# Design review: a minibinder for a DUF6017 domain-containing protein

The target is a DUF6017 domain-containing protein from Bacillota.

Target sequence: MTQESEDDTIRCDEMEQYYILAETVKQNIDYDVLLQSYPNEGQLVQGIYELIVETVAYTGKKLVVASNELPAELVKNRLMKLNFMHIQYVISSMKKNTTEIKNIKKYLLAALYNAPATMQGYYQAEVNHAAICKEKLT

Starting binder sequence: NLSFEERIEIFKKRFEEVVEEAVKDLDEDIKKAIRKKGERFLKESLSMIKEAGSTAPKEFFLESAIIHLNAMIKLLEKEKNQ

Predicted starting complex, target first:
């Protein structure tokens, strides 16, 4: 049964790599601090963490993000750079989204991938929208 | 009232104080690891604030950093009660 022995060894190495990635992501986003910051939304925080880990551990060559097929290494490298503020931004923007979200994992993956690029503009747009609404009331 | 820069300096001092209080009774290796993580968060947070192009994202990044500090204090209080 040498084939099974070799397969078991390979699976053990892959499991160790997976746990190293999972711990790295947990440290990068300050997962325990996120859970403390969102005491009533632990399932959402956990789901975001698991999605990041699934994605960075993905071994295929291509991933689909926001209907675009991208090199998996590009997506994985971007997700590995996410920090606490990126995750908080994604949660905040999702809560303010008034449209129906039909596929939460697809939505979150796109939001996470784009977070470093969209974060400043999002908060500037919120201030501009409030100013426009105030002007119309006068 | 405090300027935005004064609020940043107060945040920095509070953050460093909380880290030092959190580690004062721990083994040196654990202290060093916790200090390094705290320094990374502080450096990244201040960089994001500095590089923000306008007041709105600067205020958000400072508020986010304060939320993180408050959650960190609560976690450290839980650990000390065990």

All structures and effects here are computed, not measured, and come from comparing predicted interfaces.

## Contacts along binder helices 2 and 3

The first variant, A56L+F61N+L75N, changes helix 3 of the starting binder, where Ala56 rests on target Gln124 and Val127, Phe61 on target Met85 and Met119, and Leu75 on target Val33 and Gln36. Predicted affinity falls sharply relative to the reference, meaning the best design so far, on which each variant is built. No reliable pose emerges. Trading two hydrophobic side chains for asparagine plausibly removes useful packing, but the mutations cannot be judged separately.

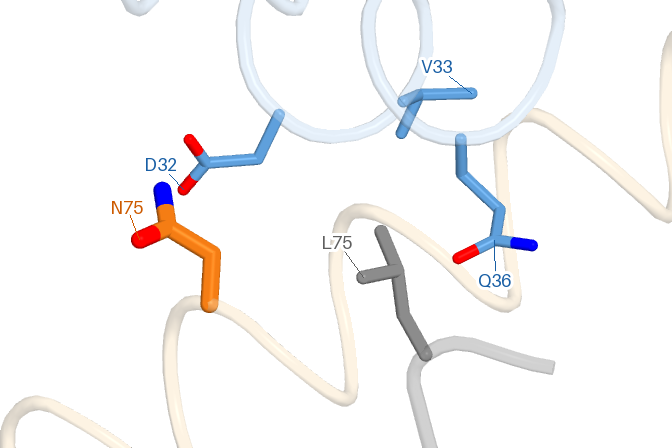
L75N on the reference pose beside target Asp32, Val33 and Gln36, with the old side chain gray, the new one orange and target residues blue. Only one of the repeated predictions is pictured each time, with dashes for its possible hydrogen bonds; the description keeps to bonds found in a majority of the models.

In E51Q+P57Q+H68I, binder Glu51 and Pro57 start near target Gln120, the first grazing it and the second lying against it. Binder His68 hydrogen-bonds to target Asp30 and also contacts Val33 and Phe84. Once these mutations are made, the binder is expected to grip far more loosely than the reference. Its placement is uncertain. One possible cause is that isoleucine cannot supply the histidine's hydrogen bond.

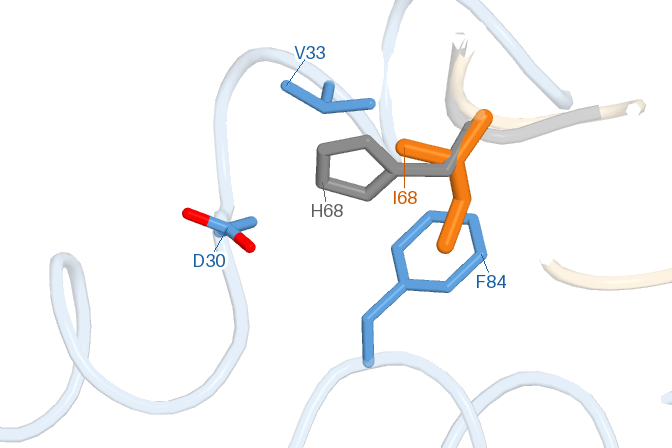
H68I on the reference pose, with target Asp30, Val33 and Phe84.

K37N+P57L+L75S replaces binder Lys37, which forms a salt bridge with target Asp30, along with the proline on target Gln120 and the leucine on target Val33 and Gln36. The predicted verdict is that binding is destabilized. Binder Asn37 hydrogen-bonds to target Asp30, and Leu57 spreads over target Met119, Gln120 and Tyr123, but Ser75 hardly reaches target Gln36. Nearby binder residues also lose contacts with target Gln36, Gln124 and Val127. These losses seem to outweigh the new packing.

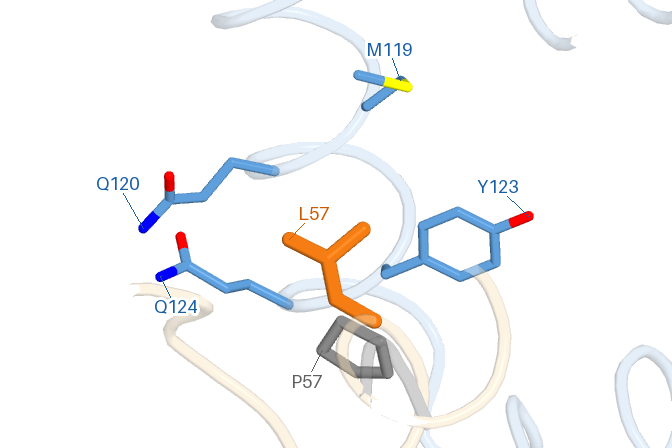
P57L with target Met119, Gln120, Tyr123 and Gln124.

S45F+M48V+H68I combines the histidine replacement with two mutations on helix 2, where binder Ser45 brushes target Met85 and binder Met48 sits against it. Together they greatly decrease predicted affinity. The complex is too uncertain for contacts to be read. Crowding by phenylalanine, the shorter reach of valine and the missing hydrogen bond to target Asp30 could each contribute.

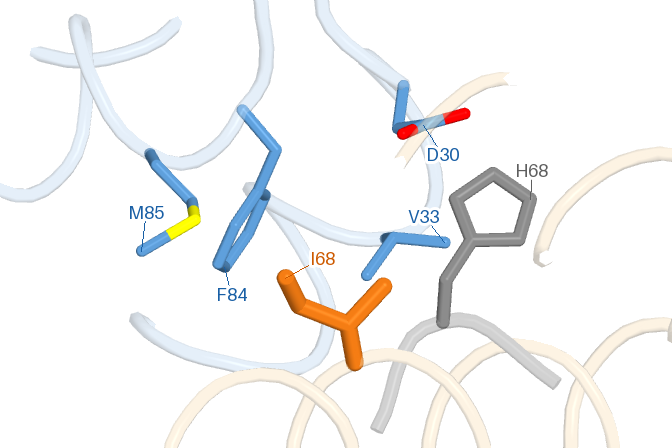
H68I with target Asp30, Val33, Phe84 and Met85.

## The patch around target Met85

M48V alone shortens the binder methionine that lies on target Met85. The binder bearing it is predicted to engage the target much less tightly than the reference, and it finds no dependable pose. This mutation is thus damaging without the other two. A long, flexible methionine probably spans a gap that valine cannot, and valine's branched shape also suits a helix less well.

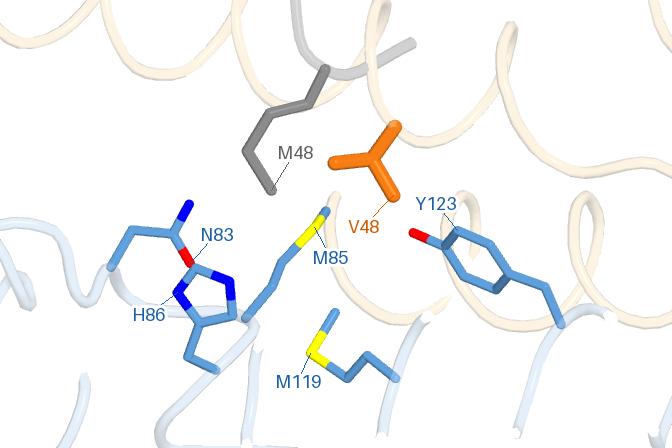
M48V with target Asn83, Met85, His86, Met119 and Tyr123.

S64L replaces a binder serine that touches target Met85 and hydrogen-bonds to target Gln88. Under this mutation, modelled affinity moves strongly upward, and the variant replaces the starting binder as the reference. Leu64 packs against both target residues and hydrogen-bonds to Gln88 through its backbone. Binder Arg40 gains a hydrogen bond to target Asn28, Met48 reaches target Met119 and His68 reaches target Leu34, while Leu75 leaves target Gln36. Leucine likely fills hydrophobic space that serine leaves open, without depriving Gln88 of a partner.

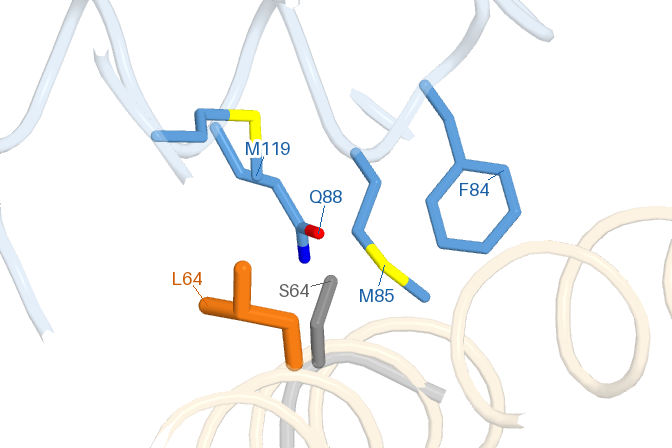
S64L with target Phe84, Met85, Gln88 and Met119.

## The middle of binder helix 3

H68A removes the binder ring that hydrogen-bonds to target Asp30 and lies among target Val33, Leu34 and Phe84. For this variant, predicted affinity falls far below that of the reference, with no trustworthy arrangement of the complex. Alanine gives up most of the packing and offers no polar group in exchange, which probably explains the loss.

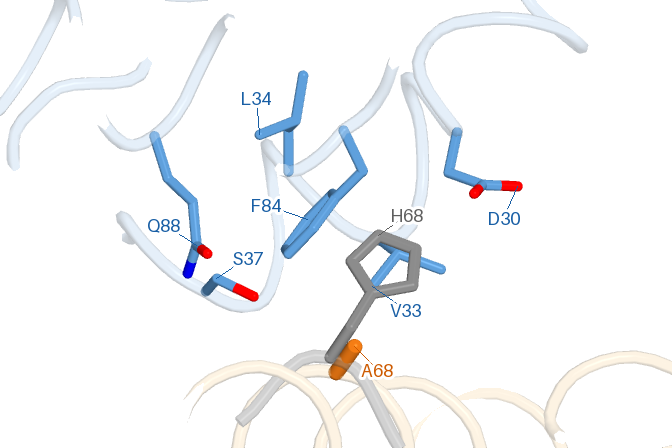
H68A with target Asp30, Val33, Leu34, Phe84 and Gln88.

A71G deletes a binder methyl group that rests on target Gln36 and Ser37. Once it is gone, the binder is expected to hold the target more loosely. Gly71 only skims that surface. Binder Ile67 gains contacts with target Ser37 and Tyr38, and Leu75 returns to target Gln36, but binder Arg40, Ser54 and Lys78 lose hydrogen bonds. Lost packing and a more flexible helix are both plausible causes.

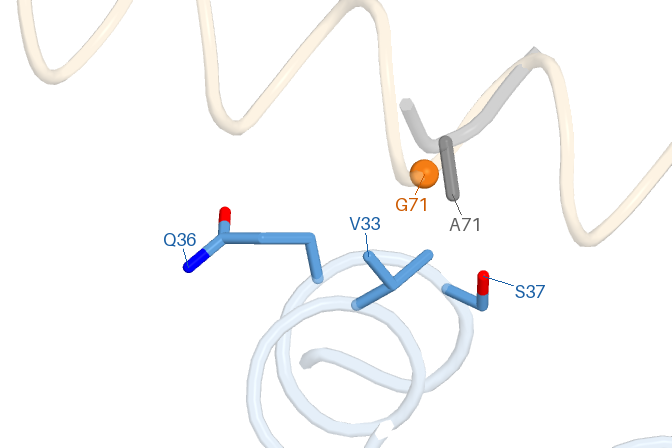
A71G with target Val33, Gln36 and Ser37.

A65Q enlarges a binder alanine in faint contact with target Phe84 and Met85. The computed verdict is a strong destabilization of binding. No clear pose remains to inspect, but there may be too little room for a long polar side chain beside these hydrophobic residues.

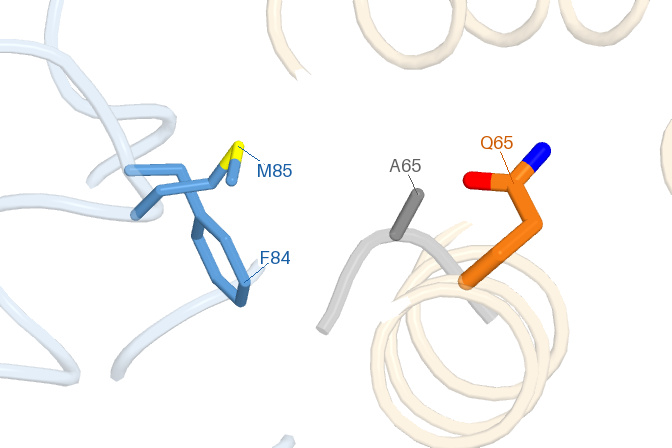
A65Q with target Phe84 and Met85.

N70K puts a positive charge at binder Asn70, which has no consistent contact with the target. The change decreases predicted affinity by a wide margin and leaves the binder's position unresolved. The contacts do not explain this result.

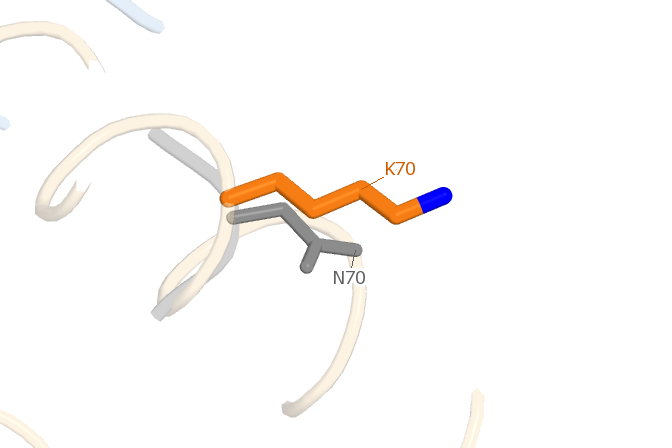
N70K, with no target residue near enough to be drawn.

## The flanks of the Met85 patch

E44I+F60Q+A71G+K78Q spans both contacting helices. In the reference, binder Glu44 lightly meets target Asn28, Asn83 and Phe84, and Phe60 leans on target Tyr123. Binder Ala71 rests on target Gln36 and Ser37, and Lys78 hydrogen-bonds to that same glutamine. The binder bearing all four mutations is predicted to engage more tightly, and it becomes the reference.

The pose shifts. Binder Ile44 settles on target Asn83 and Phe84, Gln60 lies against target Tyr89, and Gln78 keeps the bond to target Gln36. Binder Gly71 makes little contact, while the backbone of Ile67 bonds to target Ser37. Binder Arg40 switches to the backbone of target Asn28, and Lys37 loses its salt bridge. Exchanging a charge for a hydrophobic group beside target Phe84 is an attractive explanation, though no variant isolates it. A71G, unfavorable alone, may be either outweighed or better suited to this pose.

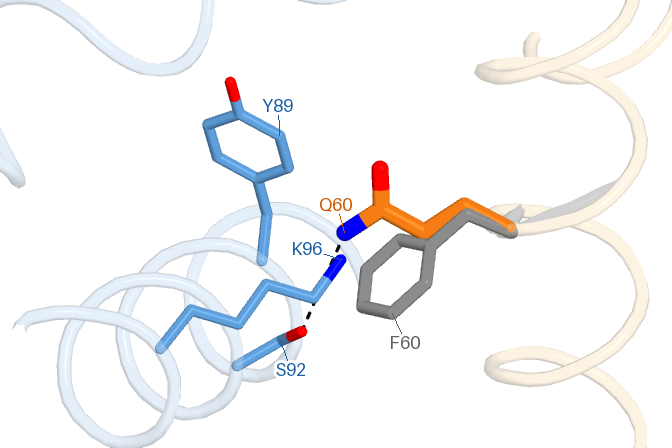
F60Q, with the earlier binder laid onto the variant's pose, beside target Tyr89, Ser92 and Lys96.

K37V replaces a binder lysine that now only grazes target Gln27. Under this mutation, computed affinity moves steeply downward, and the pose becomes unreliable. So faint a contact does not account for the drop, although valine may be a poor fit for helix 2 itself.

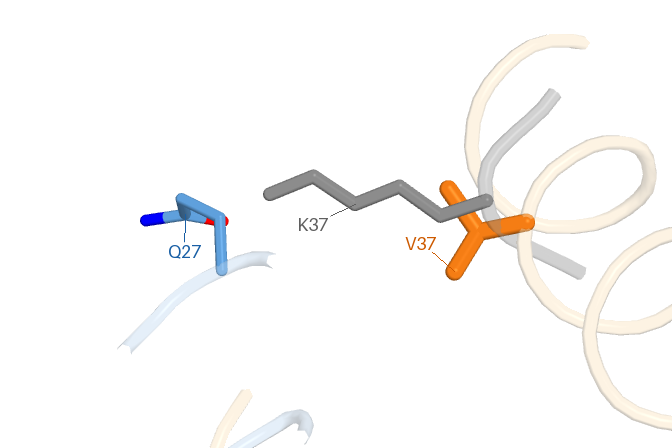
K37V on the reference pose, near target Gln27.

## The hydrophobic center and its rim

F61N+H68A+N70K+Q78E alters binder Phe61, which covers target Met85 and Met119, and His68, still bonded to target Asp30. It also changes binder Asn70, which has no steady partner, and Gln78, bonded to target Gln36. Predicted affinity falls far below that of the reference. Binder Asn61 scarcely reaches the methionines, Ala68 retains only target Phe84, Lys70 finds no partner and Glu78 keeps the hydrogen bond. Binder Leu64 also slips off target Met85. Thinner central packing is a likely cause, and H68A and N70K are each unfavorable alone in the previous reference.

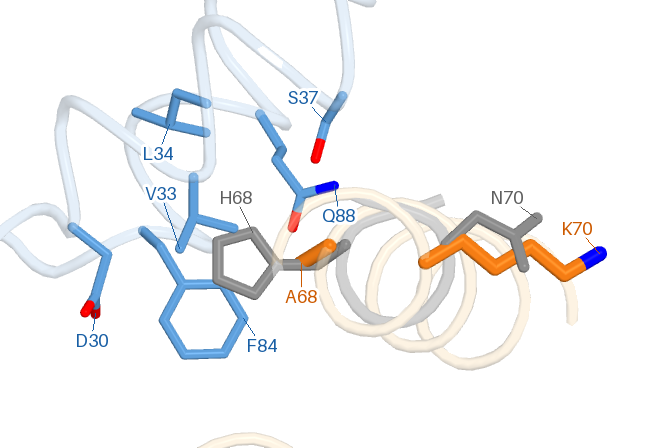
H68A and N70K, with target Asp30, Val33, Leu34, Phe84 and Gln88.

I44N+E51Y+F61H changes binder Ile44 on target Asn83 and Phe84, Glu51 at the edge of target Gln120, and Phe61 on the two target methionines. With these mutations made, the binder is expected to grip far more loosely than the reference. It cannot be placed with confidence. Asparagine and histidine bring polarity to hydrophobic contacts, which probably costs packing, though the tyrosine may also matter.

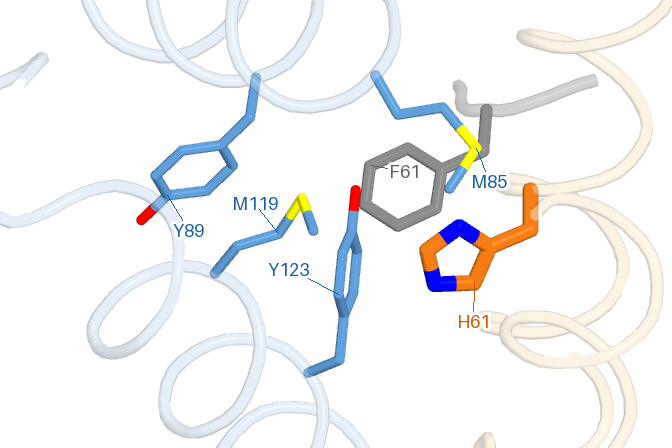
F61H with target Met85, Tyr89, Met119 and Tyr123.

I44R+E51D+L64F+L75F changes the same two helix 2 residues, plus binder Leu64 on target Met85 and Gln88 and Leu75 on target Asp32 and Gln36. The predicted verdict is severely destabilized binding, without a credible pose. The phenylalanines may be too bulky for spaces that fit leucine, and arginine returns a charge to the neighborhood of target Phe84.

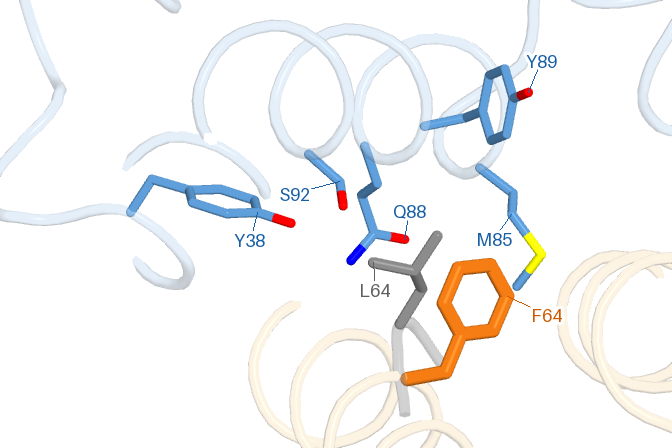
L64F on the reference pose, with target Tyr38, Met85, Gln88, Tyr89 and Ser92.

I44F+F61Y+A65R+I67A enlarges binder Ile44 by target Phe84, as well as Phe61 and Ala65 by target Met85. It also trims binder Ile67, which lies on target Ser37 and Tyr38. The combination greatly decreases modelled affinity, and no contacts can be assigned reliably. Overfilling the center is a reasonable guess, and arginine at position 65 would fit the pattern seen with glutamine there.

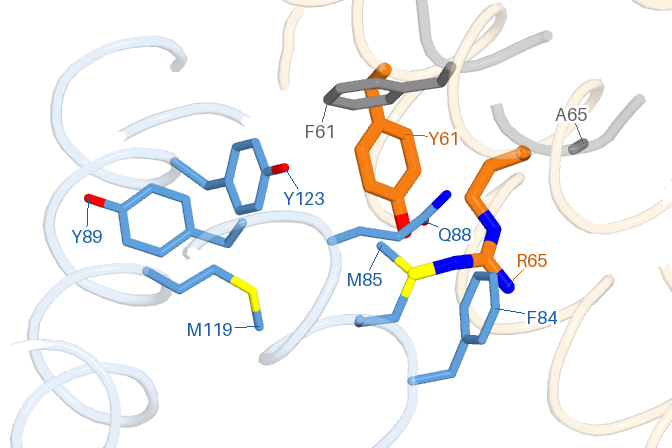
F61Y and A65R with target Phe84, Met85, Gln88, Tyr89, Met119 and Tyr123.

E51K reverses the charge of a binder residue in marginal contact with target Gln120. The binder bearing it is predicted to engage much less tightly than the reference. Lys51 makes the same slight contact, so the differences lie elsewhere. Binder Lys37 regains its salt bridge, and Phe41 and Ile44 meet target Met85. Meanwhile binder Arg40, Ile44 and Gln60 lose contacts with target Asn28, Asn83 and Tyr89, respectively. The new charge may alter how the binder sits, but the local contact offers no explanation.

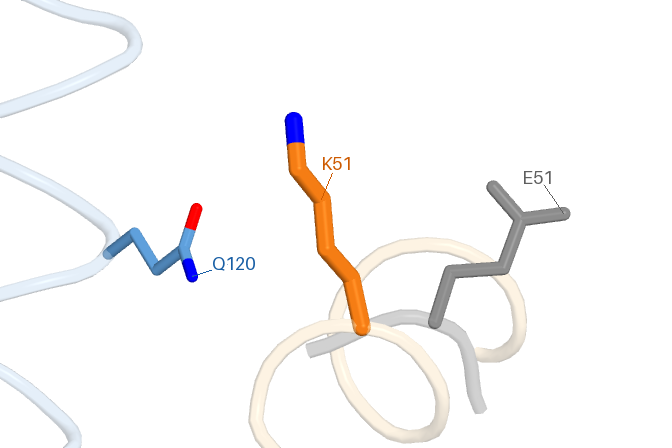
E51K near target Gln120, with the earlier binder laid onto the variant's pose.

## The surfaces around target Gln88 and Met119

V18A+P57M+H68S changes binder Val18 in helix 1 and Pro57 in helix 3, neither of which steadily touches the target in the reference. It also replaces binder His68, bonded to target Asp30 and nestled against Val33, Leu34 and Phe84. Under these mutations, predicted affinity moves upward, and all three are kept.

Binder Ala18 stays clear of the target, while Met57 lies on target Thr118 and Met119, and binder Gly53 makes a backbone-to-backbone hydrogen bond with Met119. Binder Ser68 touches target Phe84 and hydrogen-bonds to target Gln88, and binder Phe41 now covers target Asp30 and Val33. Serine may be tolerated where alanine is not because it still offers a hydrogen bond, with Phe41 taking over some packing. No single mutation can be credited.

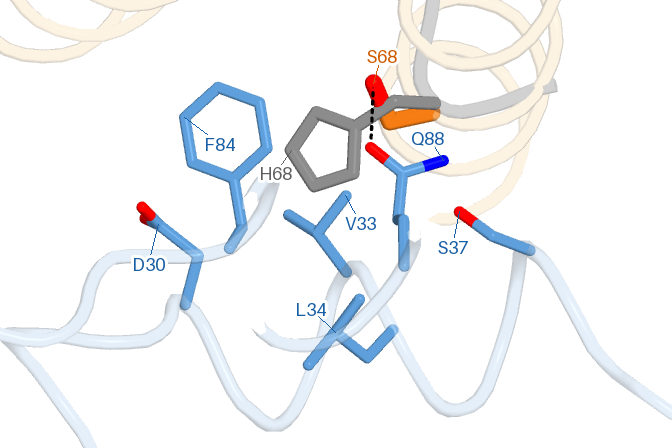
H68S with target Asp30, Val33, Leu34, Phe84 and Gln88.

## The whole interface

The best design overall carries V18A+E44I+P57M+F60Q+S64L+H68S+A71G+K78Q and is predicted to bind far more tightly than the starting binder, with a confidently modelled interface.

Final binder sequence: NLSFEERIEIFKKRFEEAVEEAVKDLDEDIKKAIRKKGERFLKISLSMIKEAGSTAMKEQFLELAIISLNGMIKLLEQEKNQ

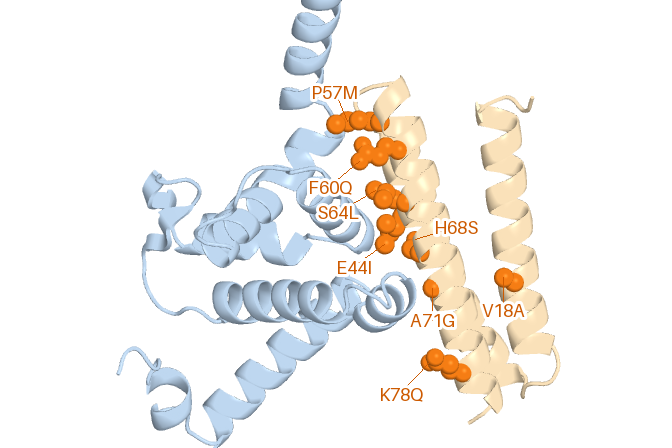
The final complex, with the target pale blue, the binder pale orange and side chains that differ from the start as orange spheres.

The predictions favor a fitted hydrophobic cover over target Phe84, Met85 and Met119. The clearest evidence is for leucine at binder position 64 and a long side chain such as methionine at 48. Binder Ile44, Met57 and Phe61 complete the cover, although their support comes only from combined mutations. Binder position 65 appears to need a small residue, and position 68 does best with a hydrogen-bonding side chain: histidine to target Asp30 or, in the final setting, serine to target Gln88.

Around this center, the favored design pairs binder Arg40 with target Asn28 and Asp30, Gln60 with target Tyr89 and Ser92, and Gln78 with target Gln36. Binder Phe41, Ile67, Met72 and Leu75 add nonpolar packing along the target from Asp30 to Tyr38.

The predictions argue against shortening binder Met48, placing alanine at 68 or introducing glycine at 71 on its own. Combinations that put polar residues or extra bulk at binder positions 44, 61 and 64 also fare poorly. Sparse contact does not make a position free to change, since K37V, E51K and N70K each bring a large predicted loss.